# Substitutions in a nanobody designed against ferrous iron transport protein A

The target is ferrous iron transport protein A: MKEKLIPLNLLPIGGFARVKELVSEGSARRRMLDLGLITDTKVESLRKSPSGDPIAYEIRGTVIALRSEEASKILVEAIEK

The starting nanobody, numbered sequentially rather than by an antibody scheme: QVQLVESGGGLVQAGGSLRLSCAASGFTISSNWNGWYRQAPGKQRELVAAIDSDGRTSYADFVKGRFTISRGNAKNTVYLQMNSLSVEDTAVYYCATAARDRGDRRWYLYWGQGTQVTVSS

A model of the two together, with the target as the first chain:
């Protein structure tokens, strides 16, 4: 089976997506919402750290680094620019 | 068609080990992001481990070094070696891959059917 929504950390470097769902709960969910990861927010994957984790994302004009564990709990729909 | 088939689950005593396999067909697994997820009854699906197209691996914090994800490129298969299992690891384990659909050229997350892992105390 297949799903249009993918975990944010699957987005290739240079790719764009819109946030659709947060699967985290409690304080982790609150932190993501405070970072601006609300429904339909546009996100760009900018670069990986040398170790490949965390990855830097542009969210509402701000650059935020998220570890793969964190980013995988943010479901997005990939888009073109 | 893209297809993922998990195997290797079963019943194991706490402290034991299992090796899960995810055989892929319809695409070459080494060129894509691959992940293992799990879902226990009444809980949300959660990422356990991932390996990206560059071969870089990542793990959920709860893994604590007990699990290892790897690829067998010759067999087009992703593995999850699970050691030091505890009852909290009981779940259905799903293999996933991200790939661009040939028809509509959009990214999708493709899933296998899952394999049950049950850890008894």
């Amino acid at each position: 089976m297949k799903e249009k929504l993918i975990p944010l950390n699957l987005l290739p470097i240079g790719g764009f997506a819109r946030v659709k769902e947060l699967v985290s709960e409690g304080s982790a969910r609150r932190r993501m919402l405070d970072l601006g990861l609300i429904t339909d927010t546009k996100v760009e994957s900018l670069r990986k750290s040398p170790s490949g984790d965390p990855i830097a994302y542009e969210i509402r004009g701000t650059v935020i680094a998220l570890r793969s564990e964190e980013a995988s709990k943010i479901l997005v729909e990939a888009i073109e620019k | 068609q893209v297809q993922l088939v998990e195997s290797g689950g079963g019943l194991v005593q706490a402290g034991g080990s299992l090796r899960l396999s995810c055989a892929a067909s319809g695409f070459t697994i080494s060129s894509n992001w691959n992940g293992w997820y799990r879902q226990a009854p009444g809980k949300q699906r959660e990422l356990v481990a991932a390996i990206d197209s560059d071969g870089r691996t990542s793990y959920a914090d709860f893994v604590k070094g007990r699990f290892t994800i790897s690829r067998g490129n010759a067999k087009n298969t992703v593995y999850l070696q699970m050691n030091s299992l505890s009852v909290e690891d009981t779940a259905v384990y799903y293999c996933a891959t991200a790939a661009r659909d040939r028809g509509d050229r959009r990214w999708y997350l493709y899933w296998g059917q899952g394999t049950q892992v049950t850890v008894s105390s």

Every structure and binding effect described here is a computed prediction, not a measurement.

## Variant 1

Problem. Binder Trp107 lies in CDR3, the third binding loop. Its contacts are unknown, because the starting design has no reliable placement on the target. Would W107Y make the binder better?

Solution. Probably not; the prediction is worse. Tyrosine offers a smaller aromatic side chain, but the placement stays uncertain, so no contact explains the decline. The starting sequence remains the working design.

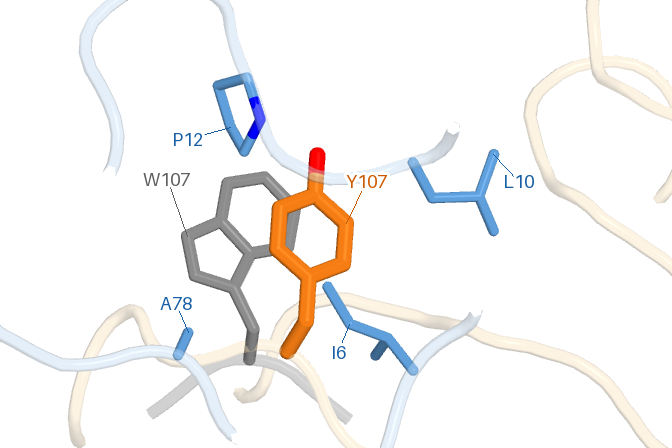
W107Y with target Ile6, Leu10, Pro12 and Ala78, showing the old side chain in gray, the new one in orange and target residues in blue. In every panel, a dashed line is a polar contact in that particular model; the text goes by what most predictions agree on, which may be fewer bonds.

## Variant 2

Problem. Asp101, also in the binder's CDR3, has no assignable partner. What does D101G do to affinity for the target?

Solution. It reduces predicted affinity and is set aside. Glycine removes a negative charge and loosens the backbone. Either change could matter, but the modelled complex is too uncertain to tell.

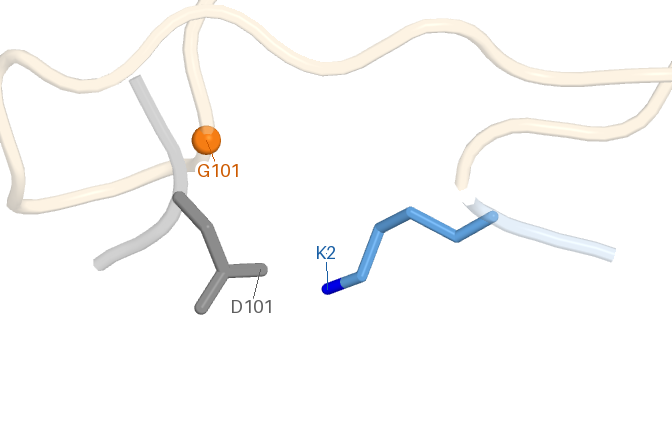
D101G shown with target Lys2.

## Variant 3

Problem. Binder Ile29 and Ser31 sit in CDR1 and Arg56 in CDR2, all without established contacts. True or false: I29L/S31N/R56G binds less tightly than the working design.

Solution. True, it is predicted to bind less tightly. No dependable pose emerges, and the loss cannot be traced to any one of the three substitutions.

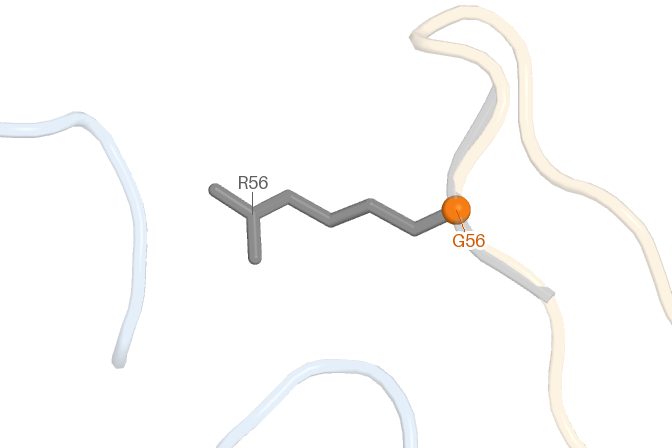
R56G, with the old binder laid onto the new pose and no target residue near enough to draw.

## Variant 4

Problem. D52S/Y108D/L109F removes an acid from the binder's CDR2, puts one in place of a CDR3 tyrosine and enlarges the neighbouring leucine. The original residues' partners are unknown. Is binding better afterwards, or not?

Solution. Not better; computed binding is worse. Charge and shape change together, and without a trustworthy pose the cause stays open.

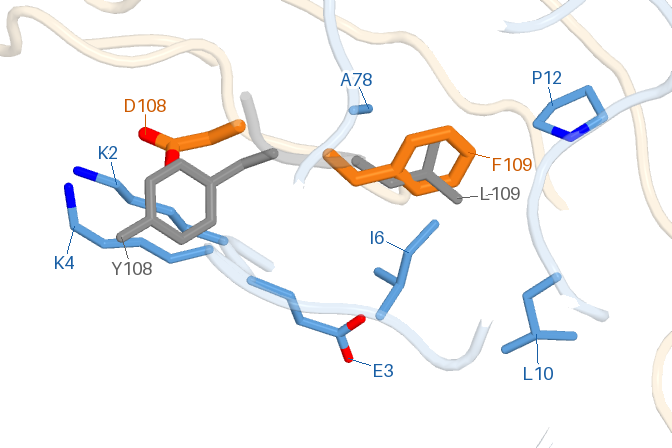
L109F and Y108D with target Lys2, Glu3, Lys4 and Ile6, the old binder laid onto the new pose.

## Variant 5

Problem. W107R replaces the binder's CDR3 tryptophan, whose contacts are unresolved, with a flexible, positively charged side chain. Can this variant out-bind the working design?

Solution. No, it falls short in the prediction, and its position on the target remains unclear. In this background, neither tyrosine nor arginine improves on tryptophan.

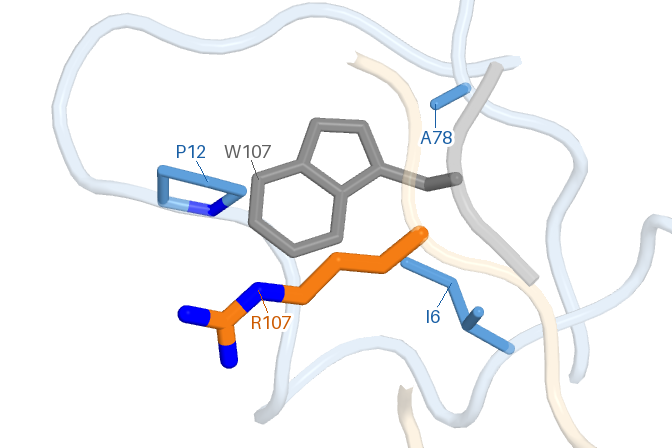
W107R shown with target Ile6, Pro12 and Ala78.

## Variant 6

Problem. Binder Ala98 is a small residue early in CDR3, with no defined partner. Statement: A98W would impair recognition of the target. True?

Solution. True, recognition is expected to suffer. A bulky indole may be hard to fit where a methyl group sat, although there is no reliable pose to confirm crowding.

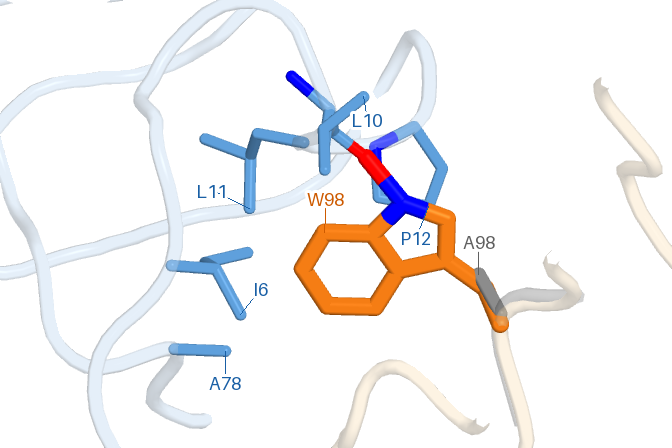
A98W with target Ile6, Leu10, Leu11 and Pro12, the old binder laid onto the new pose.

## Variant 7

Problem. A98G strips the methyl group from that same binder alanine. Would it make the binder better?

Solution. Probably not; the computed result is worse, and the placement is still unsettled. Since both enlarging and removing the side chain fare poorly, a small one may suit this position. The starting sequence is still the working design.

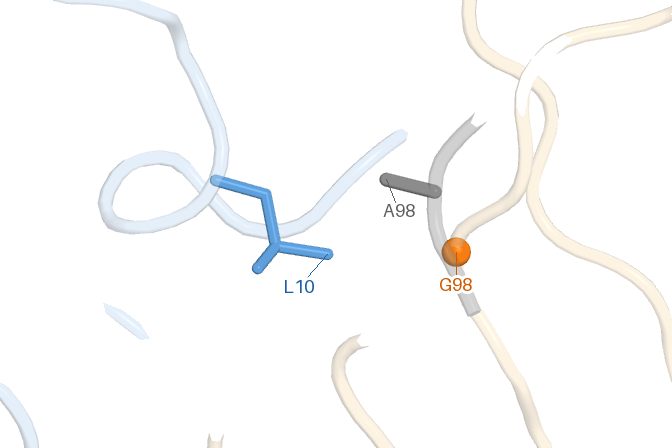
A98G shown with target Leu10.

## Variant 8

Problem. R56S/S58I/W107Y shortens binder Arg56 and makes Ser58 hydrophobic, both in CDR2, while shrinking Trp107 in CDR3. None has known contacts. What does the combination do to affinity?

Solution. It raises predicted affinity, and this variant becomes the working design. A credible pose appears: binder Ser56 hydrogen-bonds to target Lys48, Ile58 rests against target Asp53 and Ser68, and Tyr107 lies against target Pro12.

Removing arginine may relieve repulsion near the lysine, while isoleucine may add useful packing surface. No substitution can take the credit alone. W107Y by itself is unfavourable, which suggests that the gain needs at least one of the CDR2 changes.

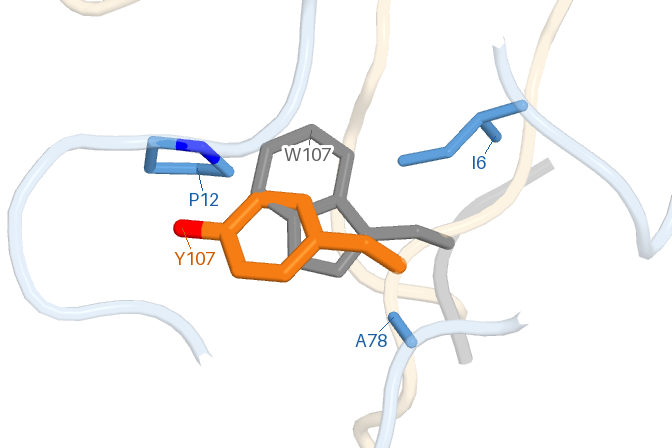
W107Y shown with target Ile6, Pro12 and Ala78.

## Variant 9

Problem. Binder Asp52, in CDR2, forms a salt bridge with target Lys48. True or false: the D52N variant binds less tightly than the working design.

Solution. True, predicted binding is far weaker, and the binder can no longer be placed reliably. Asparagine nearly matches aspartate in size but is neutral, so the negative charge facing target Lys48 is probably what matters. Binder Asp52 stays.

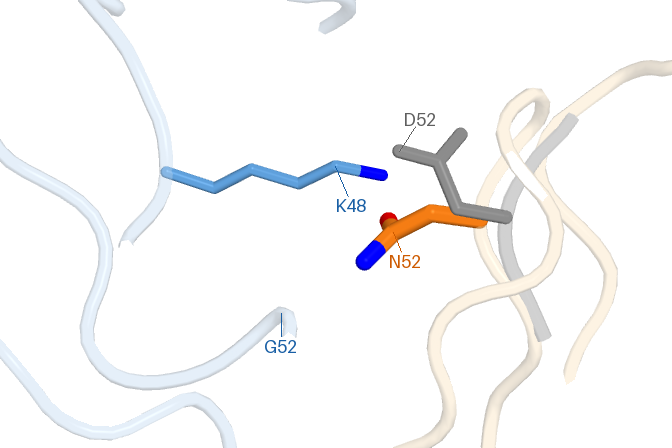
D52N with target Lys48 and Gly52, the variant laid onto the earlier design's pose.

## Variant 10

Problem. Binder Ser53, next along CDR2, makes no consistent contact with the target. Is binding better after S53N, or not?

Solution. Not better; it is predicted to be worse. Asn53 finds no steady partner either. Elsewhere, binder Ser56 gains packing against target Lys48, and binder Tyr107 against target Ala78. These additions do not explain the decline, and they show that extra contacts need not mean a better design.

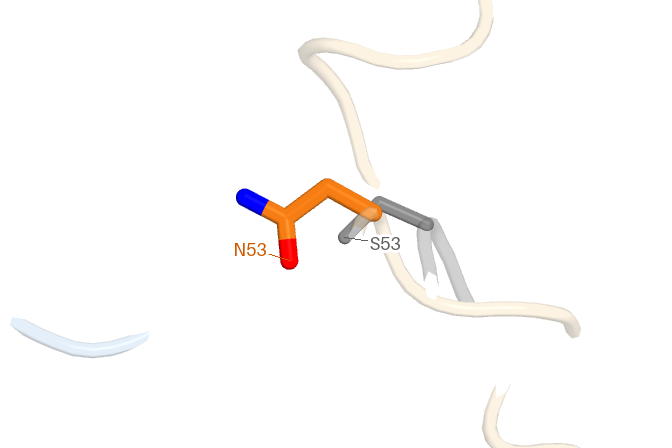
S53N, with no target residue close enough to draw.

## Variant 11

Problem. In the working design, CDR3 residue Ala98 sits against target Leu10. Can the A98T variant out-bind that design?

Solution. No, the two roughly tie in the prediction, so alanine stays. Binder Thr98 touches target Ile6 and Leu10 and hydrogen-bonds to the Leu10 backbone, while binder Tyr108 loses its packing against target Glu3. The gains and the loss may simply cancel.

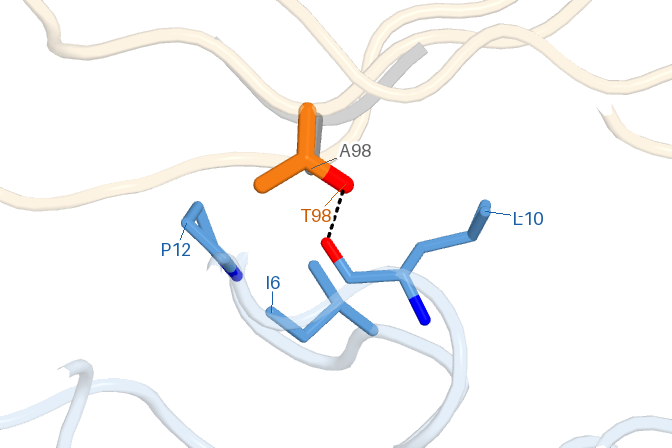
A98T shown with target Ile6, Leu10 and Pro12.

## Variant 12

Problem. Binder Trp33, in CDR1, also lies against target Leu10. Statement: W33L would impair recognition of the target. True?

Solution. Not true; predicted recognition improves greatly, and W33L joins R56S/S58I/W107Y in the working design. Binder Leu33 meets the same target leucine, so the contacts alone do not account for the gain. One plausible reading is that a smaller aliphatic side chain keeps the hydrophobic contact while letting the surrounding surfaces fit together more easily.

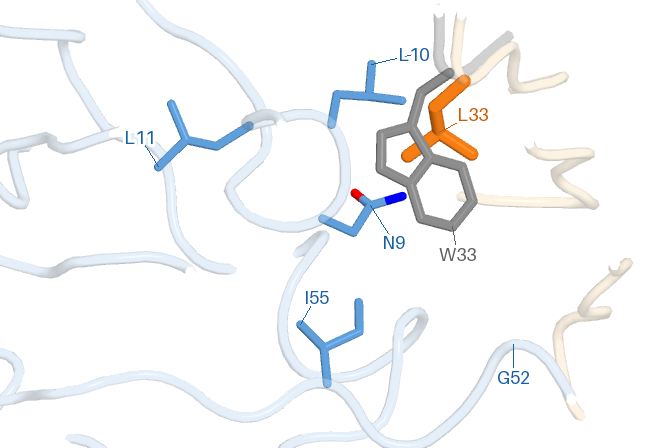
W33L shown with target Asn9, Leu10, Leu11, Gly52 and Ile55.

## Variant 13

Problem. In the binder's CDR3, Ala96 grazes target Leu10, Tyr107 rests on target Pro12, and Tyr108 lies along target Lys2, Glu3 and Lys4. Would A96V/Y107E/Y108F make the binder better?

Solution. Probably not; the prediction is far worse. Val96 still only grazes target Leu10, Glu107 still meets target Pro12, and Phe108 keeps both target lysines but loses Glu3. Binder Ala98 loses target Ile6, while binder Arg105 and Arg106 gain contact with target Glu80 and Ala78, respectively.

Aromatic rings stack well on proline, so glutamate may be a poor replacement there, but its effect is not separated from those of the other substitutions.

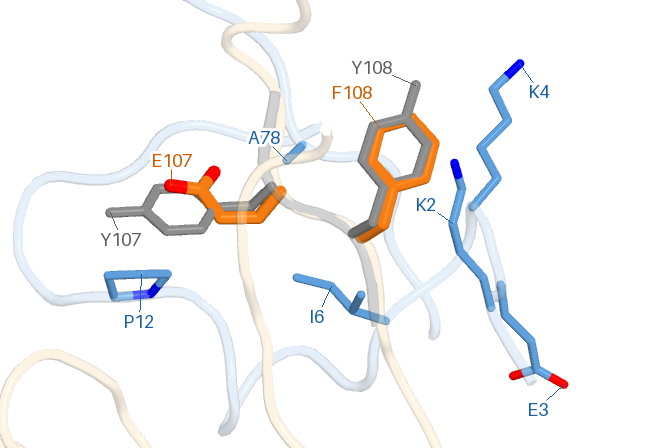
Y108F and Y107E shown with target Lys2, Glu3, Lys4 and Pro12.

## Variant 14

Problem. In CDR3, binder Asp101 forms a salt bridge with target Lys2, and Tyr108 covers target Lys2 through Lys4. Binder Leu109 touches target Glu3, Ile6 and Pro7, and shares a backbone hydrogen bond with Glu3. What does D101W/Y108Q/L109R do to affinity?

Solution. It sharply reduces predicted affinity and leaves no dependable pose. The variant removes a charge pair, gives up an aromatic surface and brings a charge to a largely hydrophobic patch. Any of these could contribute.

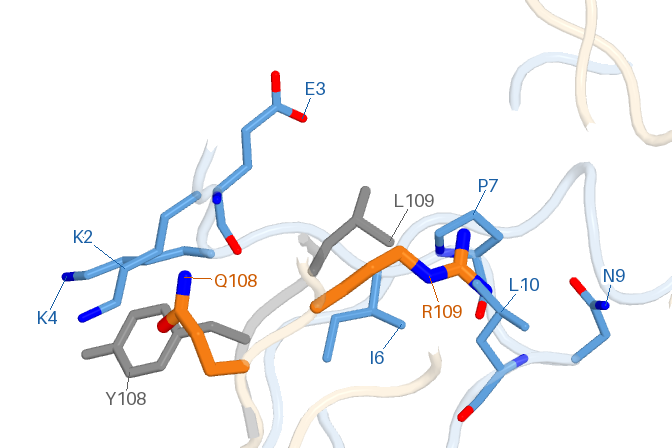
L109R and Y108Q with target Lys2, Glu3, Lys4, Ile6 and Pro7, the variant laid onto the earlier design's pose.

## Variant 15

Problem. Binder Ser56, in CDR2, hydrogen-bonds to target Lys48. True or false: the S56E variant binds less tightly than the working design.

Solution. True, modelled binding is weaker. Glu56 rests against target Ser51 and forms no salt bridge to replace the lost hydrogen bond. Binder Gln44 gains a hydrogen bond to the backbone of target Val23, while binder Leu109 loses packing against target Glu3. Glutamate may be too long to engage the lysine from here, or unwelcome beside the binder's own Asp52 and Asp54.

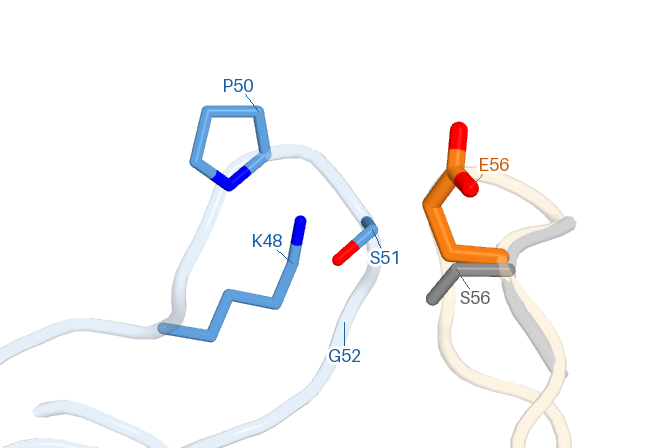
S56E shown with target Lys48, Pro50, Ser51 and Gly52.

## Variant 16

Problem. In the binder's CDR2, Asp52 pairs with target Lys48, and Ile58 contacts target Gly52, Asp53 and Ser68. In CDR3, Leu109 sits against target Glu3, Ile6 and Pro7. Is binding better after D52K/I58L/L109K, or not?

Solution. Not better; it is predicted to be far worse, with no convincing placement. Reversing the charge opposite target Lys48 is a likely cause, since merely neutralising it with D52N is already very costly. The other two substitutions may add to the loss.

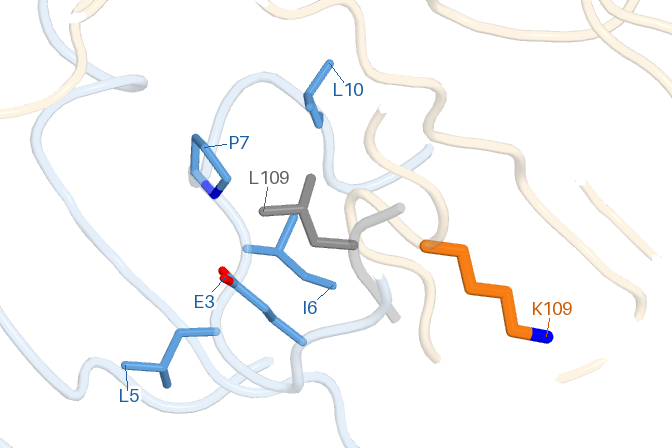
L109K with target Glu3, Ile6, Pro7 and Leu10, the variant laid onto the earlier design's pose.

## Variant 17

Problem. In the binder's CDR3, Tyr107 meets target Pro12, Tyr108 spans target Lys2 through Lys4, and Tyr110 touches target Lys2. Can Y107N/Y108S/Y110D out-bind the working design?

Solution. No, it is computed to fall far short, and its pose becomes uncertain. Small polar side chains probably cannot replace the broad surfaces that tyrosines offer to proline and to lysine's carbon chain. Which ring matters most is unresolved.

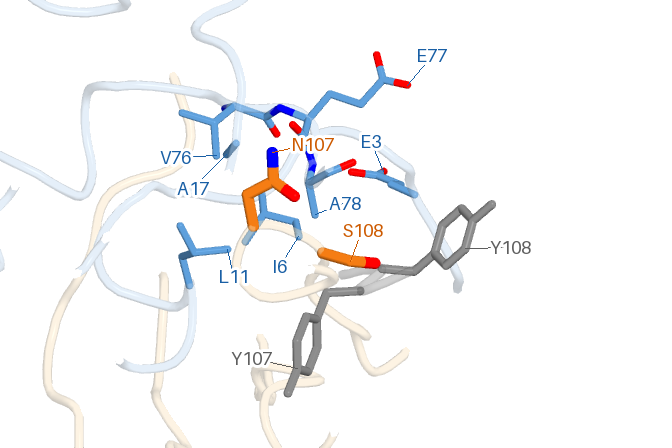
Y107N and Y108S with target Glu3, Ile6, Glu77 and Ala78, the variant laid onto the earlier design's pose.

## Variant 18

Problem. Binder Gly35, in CDR1, just brushes target Leu10, while Tyr107 and Tyr108 in CDR3 cover target Pro12 and Lys2 through Lys4. Statement: G35L/Y107V/Y108E would impair recognition of the target. True?

Solution. True, predicted recognition is severely impaired. The binder adopts a different pose, with Leu35 brushing target Pro7 and Leu75, Val107 against target Leu5, Lys20 and Glu21, and Glu108 only skimming that glutamate. Added bulk at position 35, loss of the rings, or both may disfavour the earlier arrangement.

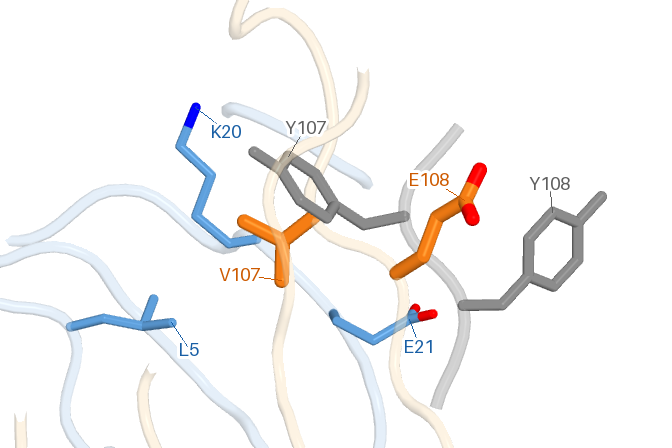
Y107V and Y108E with target Leu5, Lys20 and Glu21, the old binder laid onto the new pose.

## The resulting design

The best design overall is variant 12, which carries W33L/R56S/S58I/W107Y. It is predicted to bind far better than the start and has a confidently modelled interface.

Its sequence is: QVQLVESGGGLVQAGGSLRLSCAASGFTISSNLNGWYRQAPGKQRELVAAIDSDGSTIYADFVKGRFTISRGNAKNTVYLQMNSLSVEDTAVYYCATAARDRGDRRYYLYWGQGTQVTVSS

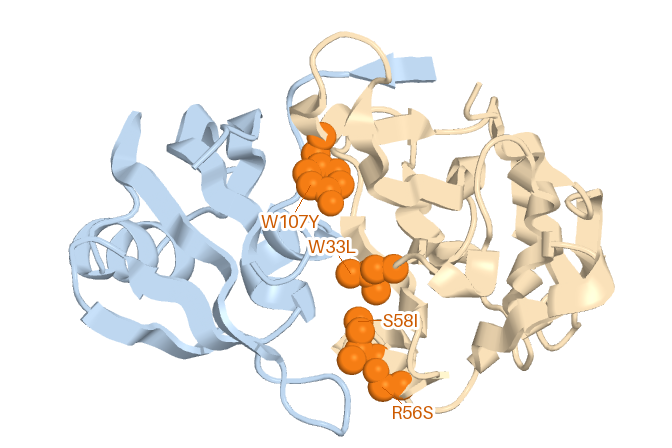
The whole final complex, with the target pale blue, the binder pale orange and side chains that differ from the start as orange spheres.

## What this target wants from a binder

Around target Lys48, the predictions favour short acidic and polar side chains in CDR2. Binder Asp52 and Asp54 form salt bridges, and Ser56 adds a hydrogen bond. The case for Asp52 is strongest, because a single substitution isolates it. Nearby, binder Ile58 supplies packing against target Gly52, Asp53 and Ser68.

At target Leu10, they favour hydrophobic residues of modest size: leucine at binder position 33 and alanine at 98, where threonine is also tolerated.

Along the target's N-terminal stretch, they favour keeping binder Asp101 opposite target Lys2, a hydrophobic Leu109 against target Ile6 and Pro7, and aromatic rings at binder positions 107, 108 and 110. Much of this evidence comes from combined substitutions, so it supports the group more firmly than any member.

The binder's framework also contributes modelled contacts, though no variant tests them. Tyr37 meets target Pro7, Asn9 and Leu10, and Trp111 hydrogen-bonds to target Met1 and Glu3. Binder Leu47 and Ala60 lie against the target helix bearing Ser68, Glu69 and Ser72, and binder Asp61 pairs with target Arg67.

In the binder, the predictions argue against losing the negative charge at 52, placing asparagine at 53 or glutamate at 56, and using tryptophan at 33 or 98 or glycine at 98 or 101. They also disfavour combinations that trade CDR3's aromatic and hydrophobic side chains for polar or charged ones.